Side-chain replacements in a nanobody directed at a Rhodopirellula SseB-domain protein

The target, an SseB protein N-terminal domain-containing protein from Rhodopirellula, is represented by this sequence: MPADSDLNTNECRTAIQQRDAASLADCLMAHSYVLIHLRDEDDSDELGALTAELDGSPYLVAFTGQSSAAEFVELRADLFGDDEVGGFIVDGETLLDYIAEGYGLLLNADLKSMCRVDSELVSDVLDELNLD

The starting nanobody, numbered sequentially along its chain, is: QVQLQESGGGLVQPGGSLRLSCSASGSTSNIFAMGWYRQALGKQRELVANILNSGGTNYIDSVKGRFTISRDNAKNMVYLQMNSLKPEDTAVYFCNALSVTSYGEIRFRNYWGQGTQVTVSS

This is the structural model for those sequences.
Amino acid sequence: MPADSDLNTNECRTAIQQRDAASLADCLMAHSYVLIHLRDEDDSDELGALTAELDGSPYLVAFTGQSSAAEFVELRADLFGDDEVGGFIVDGETLLDYIAEGYGLLLNADLKSMCRVDSELVSDVLDELNLD
Amino acid sequence: QVQLQESGGGLVQPGGSLRLSCSASGSTSNIFAMGWYRQALGKQRELVANILNSGGTNYIDSVKGRFTISRDNAKNMVYLQMNSLKPEDTAVYFCNALSVTSYGEIRFRNYWGQGTQVTVSS
């Protein structure tokens, strides 16, 4: 696995602050991400990606690398206990496909490198890329 | 598999100090982070501090400035120096380790020690 890089979040952070959908689309499409999924033992046919709610709005949680995801899983061991937690790597296009309608994107949740993309800006990014 | 063993707990007066130690054994090459959680009677287990392989540390606000986590990678040991102890620090302290493996899919797993009692009482 490639090592984590803070460069990805700096570029995305600037685009997010400026609400620059074109620059954000370029940033997101240039990198890979780790999604966390939890297996529901009662519903073993389904794997869901981790989401969070901030200020009443839902977000897909994603990490800019394996190390960032690992830091989160250990930091939030209260959520995971001793369960095995799965992670999978997606490119930027696949990441965007995972964002449900009305959801934002939360990169590097609970870490110093955290970036929040609200649902409106996610929608603008999808428009830039001609993705439905 | 990773096995964790804590030591160094005990009874101490308010304002006193204790140093907790945790040794890791087993499949330790995959350990990404180690840390300490605590659970007071009738409460949920809470993070106290952790340390990453990179040396990065995190502390909860209530212990910041009083507790110091450190790690000796050569010995697979993690330590929690607890100074200026208060009655509210009374809890069972659990060593924690996060293992990361990548055989196709990435797998994360937290391992836990059996716990060591810390009691702060006059």
């Amino acid at each position: 696995m490639p090592a984590d890089s803070d460069l990805n979040t700096n570029e995305c952070r600037t685009a997010i602050q400026q609400r620059d959908a074109a620059s954000l689309a370029d940033c997101l499409m240039a990198h890979s991400y780790v999604l966390i999924h939890l297996r529901d033992e009662d519903d073993s046919d389904e794997l869901g990606a981790l989401t969070a709610e901030l200020d009443g709005s839902p977000y897909l949680v994603a990490f800019t690398g394996q190390s960032s995801a690992a830091e989160f899983v250990e930091l939030r061991a209260d959520l995971f206990g001793d369960d095995e937690v799965g992670g999978f790597i997606v490119d930027g296009e696949t990441l965007l496909d995972y964002i449900a309608e009305g959801y934002g994107l939360l990169l590097n949740a609970d870490l110093k490198s955290m970036c929040r993309v609200d649902s409106e800006l996610v929608s603008d990014v999808l428009d830039e890329l001609n993705l439905d | 598999q990773v096995q964790l063993q804590e030591s160094g707990g005990g009874l101490v007066q308010p304002g006193g100090s204790l140093r907790l130690s945790c040794s890791a054994s087993g499949s330790t090459s995959n350990i990404f982070a180690m840390g300490w959680y605590r659970q007071a009677l009738g409460k949920q287990r809470e993070l106290v501090a952790n340390i990453l392989n990179s040396g990065g540390t995190n502390y909860i606000d209530s212990v910041k400035g009083r507790f110091t986590i450190s790690r000796d990678n050569a010995k697979n040991m993690v330590y929690l120096q607890m100074n200026s102890l208060k009655p509210e620090d009374t809890a069972v302290y659990f060593c924690n380790a996060l293992s990361v493996t990548s055989y196709g899919e990435i797998r994360f797993r937290n391992y836990w020690g059996q716990g060591t009692q810390v009691t702060v009482s006059s």

The site on the target comprises a helical stretch from Q66 to A77, strand residues V34, I36 and V85 to I89, and nearby loops, including H37 and the acidic D82 to E84. The nanobody's CDR1, CDR2 and framework Y37 face the helix, while CDR3 contacts the helix and pairs its backbone with target V85 and G87. All structures and binding changes here are computed predictions, unconfirmed by measurement. Each design is compared with the baseline, the best sequence up to that point, and every replacement is in the nanobody.

The first design, E105→Y in CDR3, is predicted to improve binding. Glutamate hydrogen-bonds to target H37; tyrosine keeps that bond and also lies against target G86, G87 and F88. Glycines leave the strand backbone exposed, which probably suits a flat ring, and the replacement removes a negative charge near an acidic protein. This design becomes the baseline.

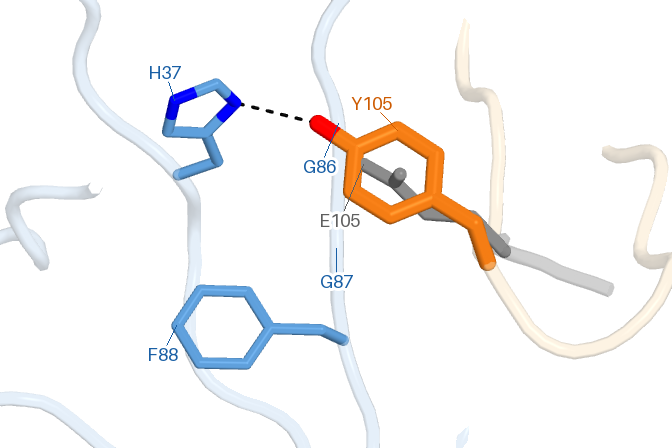
E105→Y beside target H37, G86, G87 and F88, with the old side chain gray, the new one orange and the target blue. Dashes in these pictures mark polar contacts in a single prediction; some don't hold up in repeat predictions, and the text doesn't count them.

With L52→Y in CDR2, the modelled interaction gets weaker. Both side chains rest on target E71, so the larger ring finds no new partner, while nanobody L98 loses contact with target V73. The ring may slightly disturb the fit against the helix, and the baseline stays.

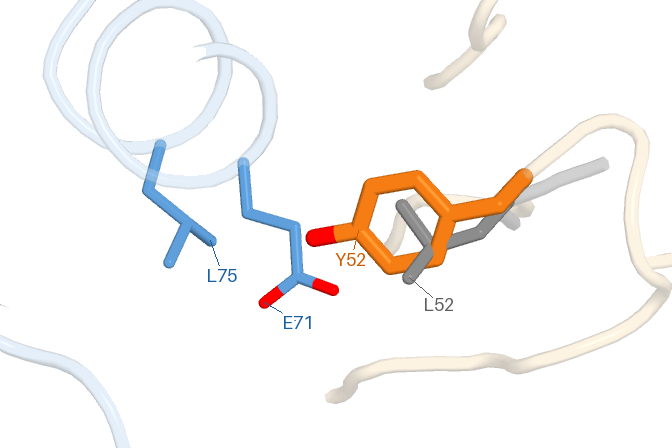
L52→Y with target E71 and L75.

Combining L52→V with the CDR3 replacements N96→V and Y105→F is computed to be strongly unfavorable. V52 no longer reaches target E71 consistently, and V96 only grazes target E74, against which asparagine sat. F105 lacks the hydroxyl that bonded to target H37 and keeps only a faint contact with G87. Any of these losses could contribute, and the set is dropped.

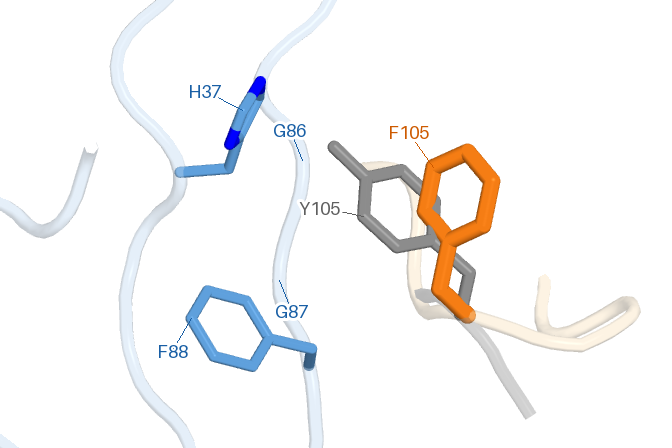
Y105→F with target H37, G86, G87 and F88.

I106→Y, in CDR3, is predicted to impair binding and is not retained. Like isoleucine, tyrosine contacts target V34, Q66, G87 and I89 and keeps the backbone hydrogen bond to G87. The contacts do not explain the result, although a compact aliphatic group may fit this largely nonpolar patch better.

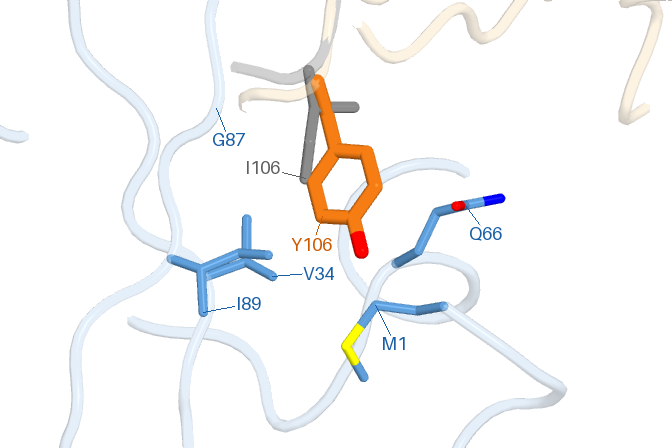
I106→Y with target M1, V34, Q66, G87 and I89.

A design carrying F32→G in CDR1, N58→D in CDR2 and S102→D in CDR3 is predicted to bind far more weakly, and cannot be placed reliably on the target. In the baseline, F32 covers target S67, A70 and E71, whereas N58 only brushes target E71 and L75, and S102 target Q66. Removing the ring and adding acidic groups are both plausible causes, but this discarded design cannot separate them.

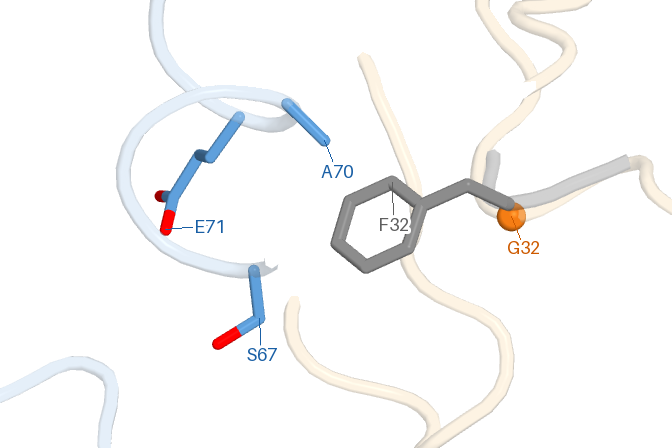
F32→G with target S67, A70 and E71.

N50→S and L52→M in CDR2, together with L98→F in CDR3, are predicted to be severely damaging, again leaving the binding arrangement uncertain. All alter residues facing the target helix: N50 hydrogen-bonds to E74, L52 touches E71, and L98 sits on A70, V73 and E74. Serine may be too short and phenylalanine too bulky, though neither is tested alone. The baseline is unchanged.

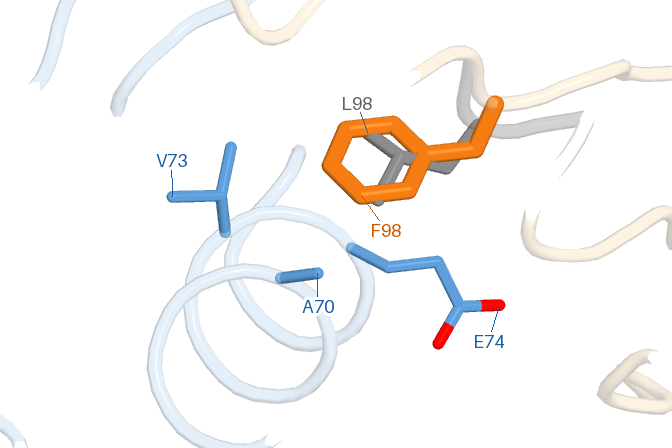
L98→F with target A70, V73 and E74.

Bringing L52→Y together with Y103→D and N110→R in CDR3 is predicted to be advantageous, and all three enter the baseline. N110 hydrogen-bonds to the backbone of target V73. Arginine keeps this bond, adds one to the E74 backbone, lies against E74 and A77, and forms a salt bridge with E74. Y52 touches target E74 as well as E71, while position 103 has no persistent target contact before or after.

Elsewhere, nanobody R109 trades a backbone bond with target D82 for a salt bridge with E84. Framework W112 gains a hydrogen bond to target D82 and leaves A77, and nanobody Y37 loses its bond to the target L75 backbone. Arginine's charge is an attractive explanation for the gain, especially as L52→Y alone is unfavorable, but the result belongs to the combination.

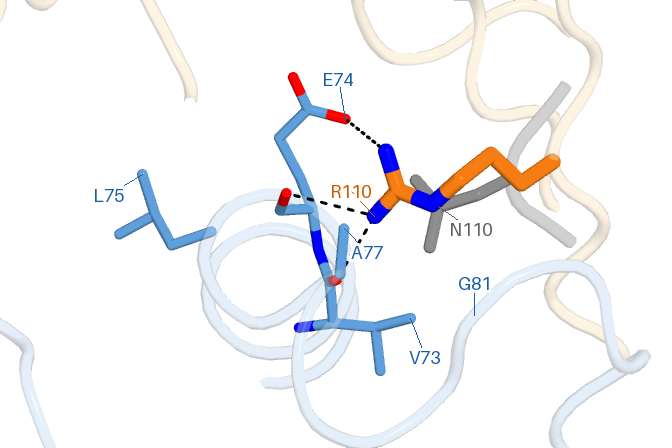
N110→R with target V73, E74, L75, A77 and G81.

On its own, S102→D is predicted to be tolerated, with no clear change in binding. Serine in this baseline touches target M1; aspartate instead skims target Q66 and I89, and nanobody Y105 loses contact with target F88. Position 102 therefore seems peripheral, and an unlikely sole cause of the earlier loss with F32→G and N58→D. The baseline keeps serine.

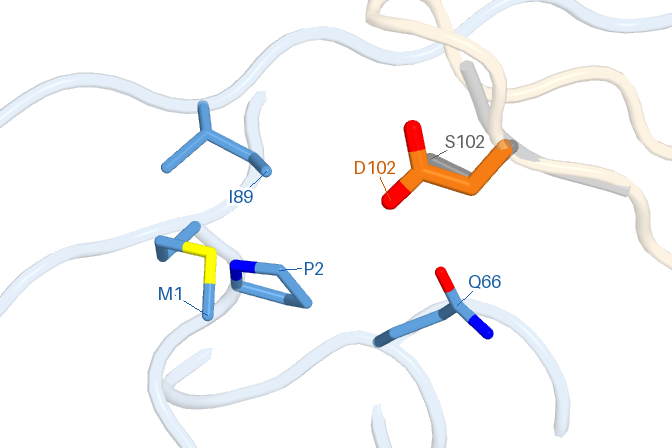
S102→D with target M1, P2, Q66 and I89.

The modelled interaction weakens with R110→H. Histidine bonds to the backbone of target V73 and touches V73 and A77, but lacks arginine's salt bridge and backbone bond to E74. Nanobody N50 also loses its bond to target E74, and R109 its salt bridge to E84, although W112 regains target A77. Histidine is shorter and mostly uncharged, so the result supports a role for arginine's reach and charge. R110 remains.

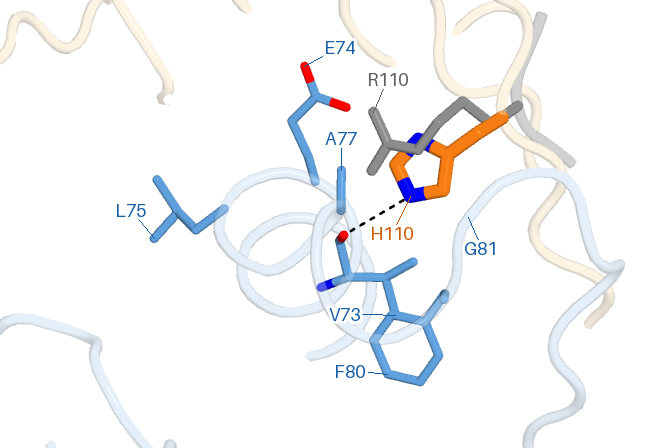
R110→H with target V73, E74, L75, A77, F80 and G81.

F32→M is computed to be unfavorable and is set aside. Methionine retains target S67 and A70 but loses E71, and the bond from nanobody N50 to target E74 disappears. A flexible chain probably covers this face of the helix less fully than the phenyl ring.

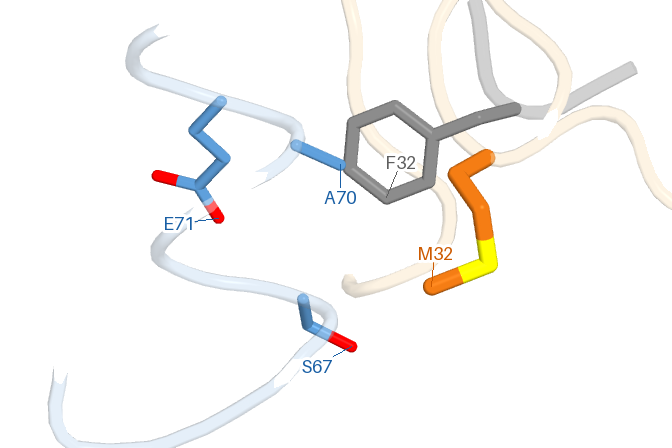
F32→M with target S67, A70 and E71.

Together, F32→Y and the CDR3 replacements L98→P and F108→Y are predicted to impair binding greatly. Y32 leaves target S67 and E71, keeps A70, touches M1 and hydrogen-bonds to E74. P98 keeps only target E74, giving up A70 and V73. Y108 preserves most of phenylalanine's contacts, losing target G86 and adding a bond to the Q66 backbone. Nanobody R110 gains a bond to the target G81 backbone, but A33 and N50 lose interactions with target E74, and Y37 with A77. The new hydrogen bonds apparently do not compensate for disrupted packing, and none of these replacements is kept.

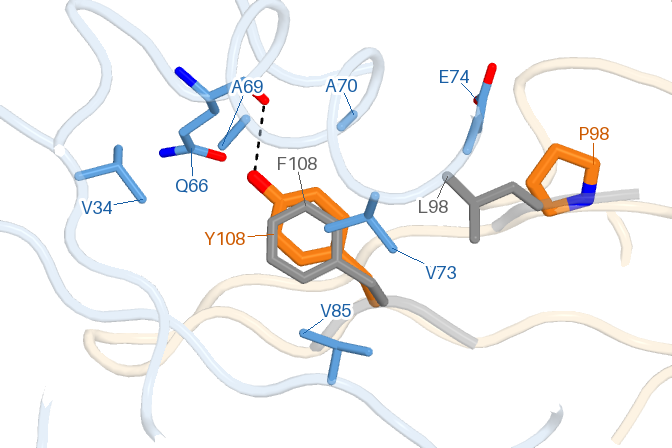
F108→Y and L98→P with target V34, Q66, A69, A70, V73, E74 and V85.

The combination of A33→G in CDR1 with G104→L and F108→L in CDR3 is computed to be highly unfavorable, and yields no dependable model of the complex. In the baseline, which stands, A33 touches target E74, G104 lies at the edge of target I89, and F108 spans target A69, A70, V73, V85 and G86. Lost packing or a loop stiffened by removing glycine could be responsible.

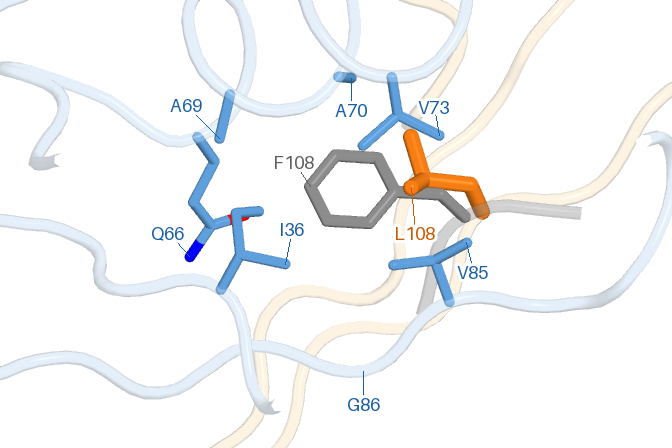
F108→L with target I36, Q66, A69, A70, V73, V85 and G86.

With L98→W alone, the nanobody is predicted to bind much more weakly. Tryptophan keeps target V73 and E74 and reaches A77 and V85, but leaves A70. Although nanobody Y52 gains a hydrogen bond to target E74, F32 loses target S67 and E71, and Y37 loses its bond to the E74 backbone. The large ring seems to displace its neighbors from the helix, so leucine is retained.

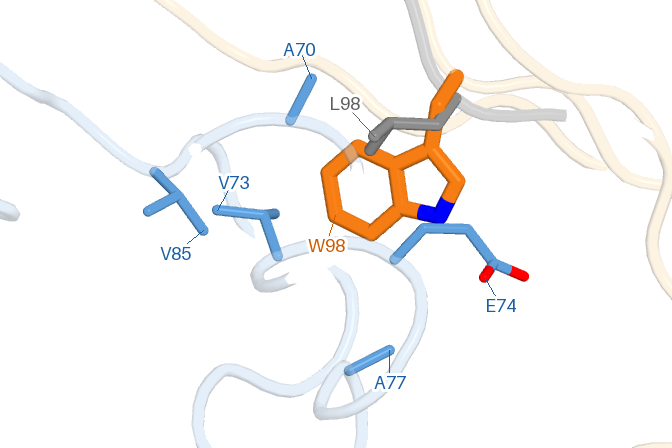
L98→W with target A70, V73, E74, A77 and V85.

F108→M leaves predicted binding essentially unchanged. Methionine preserves contact with target A70, V73 and V85 and the backbone bond to V85, while losing A69 and G86; the salt bridge from nanobody R109 to target E84 also goes. A long nonpolar chain appears sufficient between helix and strand, and that salt bridge seems dispensable here. Without a gain, F108 stays.

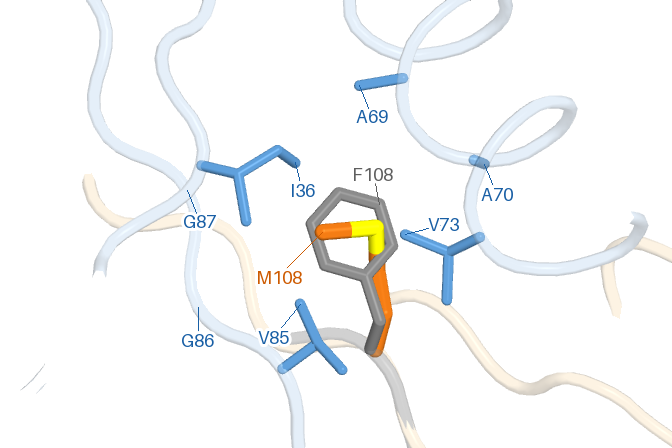
F108→M with target I36, A69, A70, V73, V85, G86 and G87.

For N58→F, L98→F and Y105→L together, the modelled interaction gets far weaker. Position 58 loses its marginal contact with target L75, and F98 touches the same target residues as leucine. L105 gives up the bond to target H37 and scarcely reaches G87 and F88. Framework R45 gains a salt bridge to target D82, but nanobody A33 loses target E74, and Y37 loses both the E74 backbone and A77. Crowding at 98 and loss of tyrosine at 105 may both contribute, and the baseline holds.

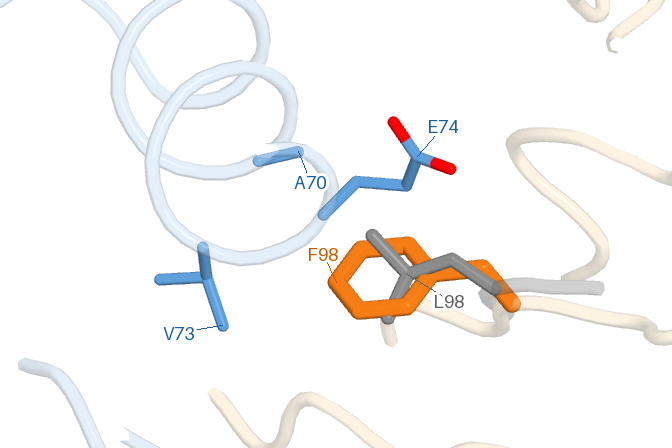
L98→F with target A70, V73 and E74.

A33→N is predicted to be very damaging and is not adopted. Asparagine hydrogen-bonds to target E74, which alanine simply rests against, yet nanobody F32 loses target E71, and Y37 loses the E74 backbone and A77. There is probably too little room here for a larger side chain, even one that forms a bond.

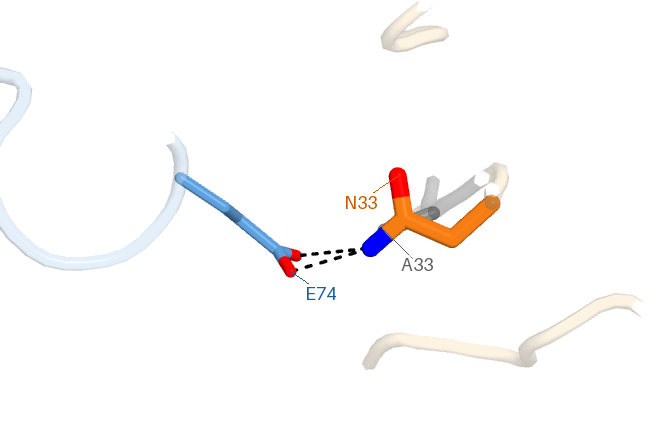
A33→N with target E74.

The best design overall carries L52→Y, Y103→D, E105→Y and N110→R. It is predicted to bind much more tightly than the starting nanobody, and its interface is modelled with confidence.

Its sequence is: QVQLQESGGGLVQPGGSLRLSCSASGSTSNIFAMGWYRQALGKQRELVANIYNSGGTNYIDSVKGRFTISRDNAKNMVYLQMNSLKPEDTAVYFCNALSVTSDGYIRFRRYWGQGTQVTVSS

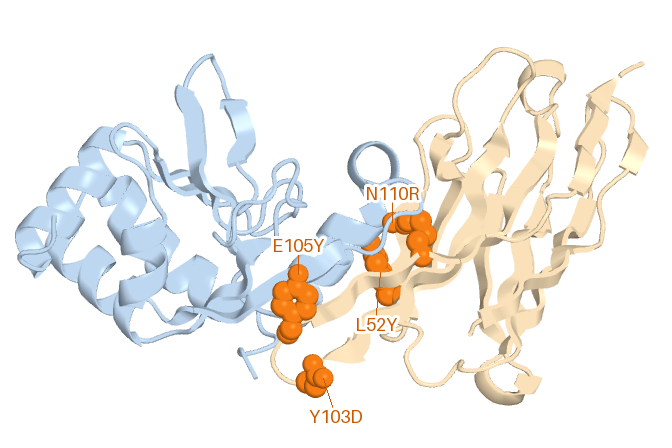
The final complex, with the target pale blue, the nanobody pale orange and side chains that differ from the start shown as orange spheres.

The predictions favor a binder that fits closely against the target helix while pairing with the adjacent strand. On the helix, they favor phenylalanine at nanobody position 32, a small alanine at 33 and a medium-sized leucine at 98. Target E74 is a focal point, engaged by nanobody Y37, N50 and a long, positively charged arginine at 110. Along the strand, they favor tyrosine at 105, bonding to target H37, isoleucine at 106, and a nonpolar phenylalanine or methionine at 108, with the backbones of 106 and 108 bonded to target G87 and V85.

Position 102 accepts serine or aspartate, whereas Y52 and D103 are supported only in combination with R110. The predictions argue against extra bulk at 33, 98 and 106, against giving up the ring at 32 or the arginine at 110, and against new hydrogen bonds that come at the expense of packing on the helix.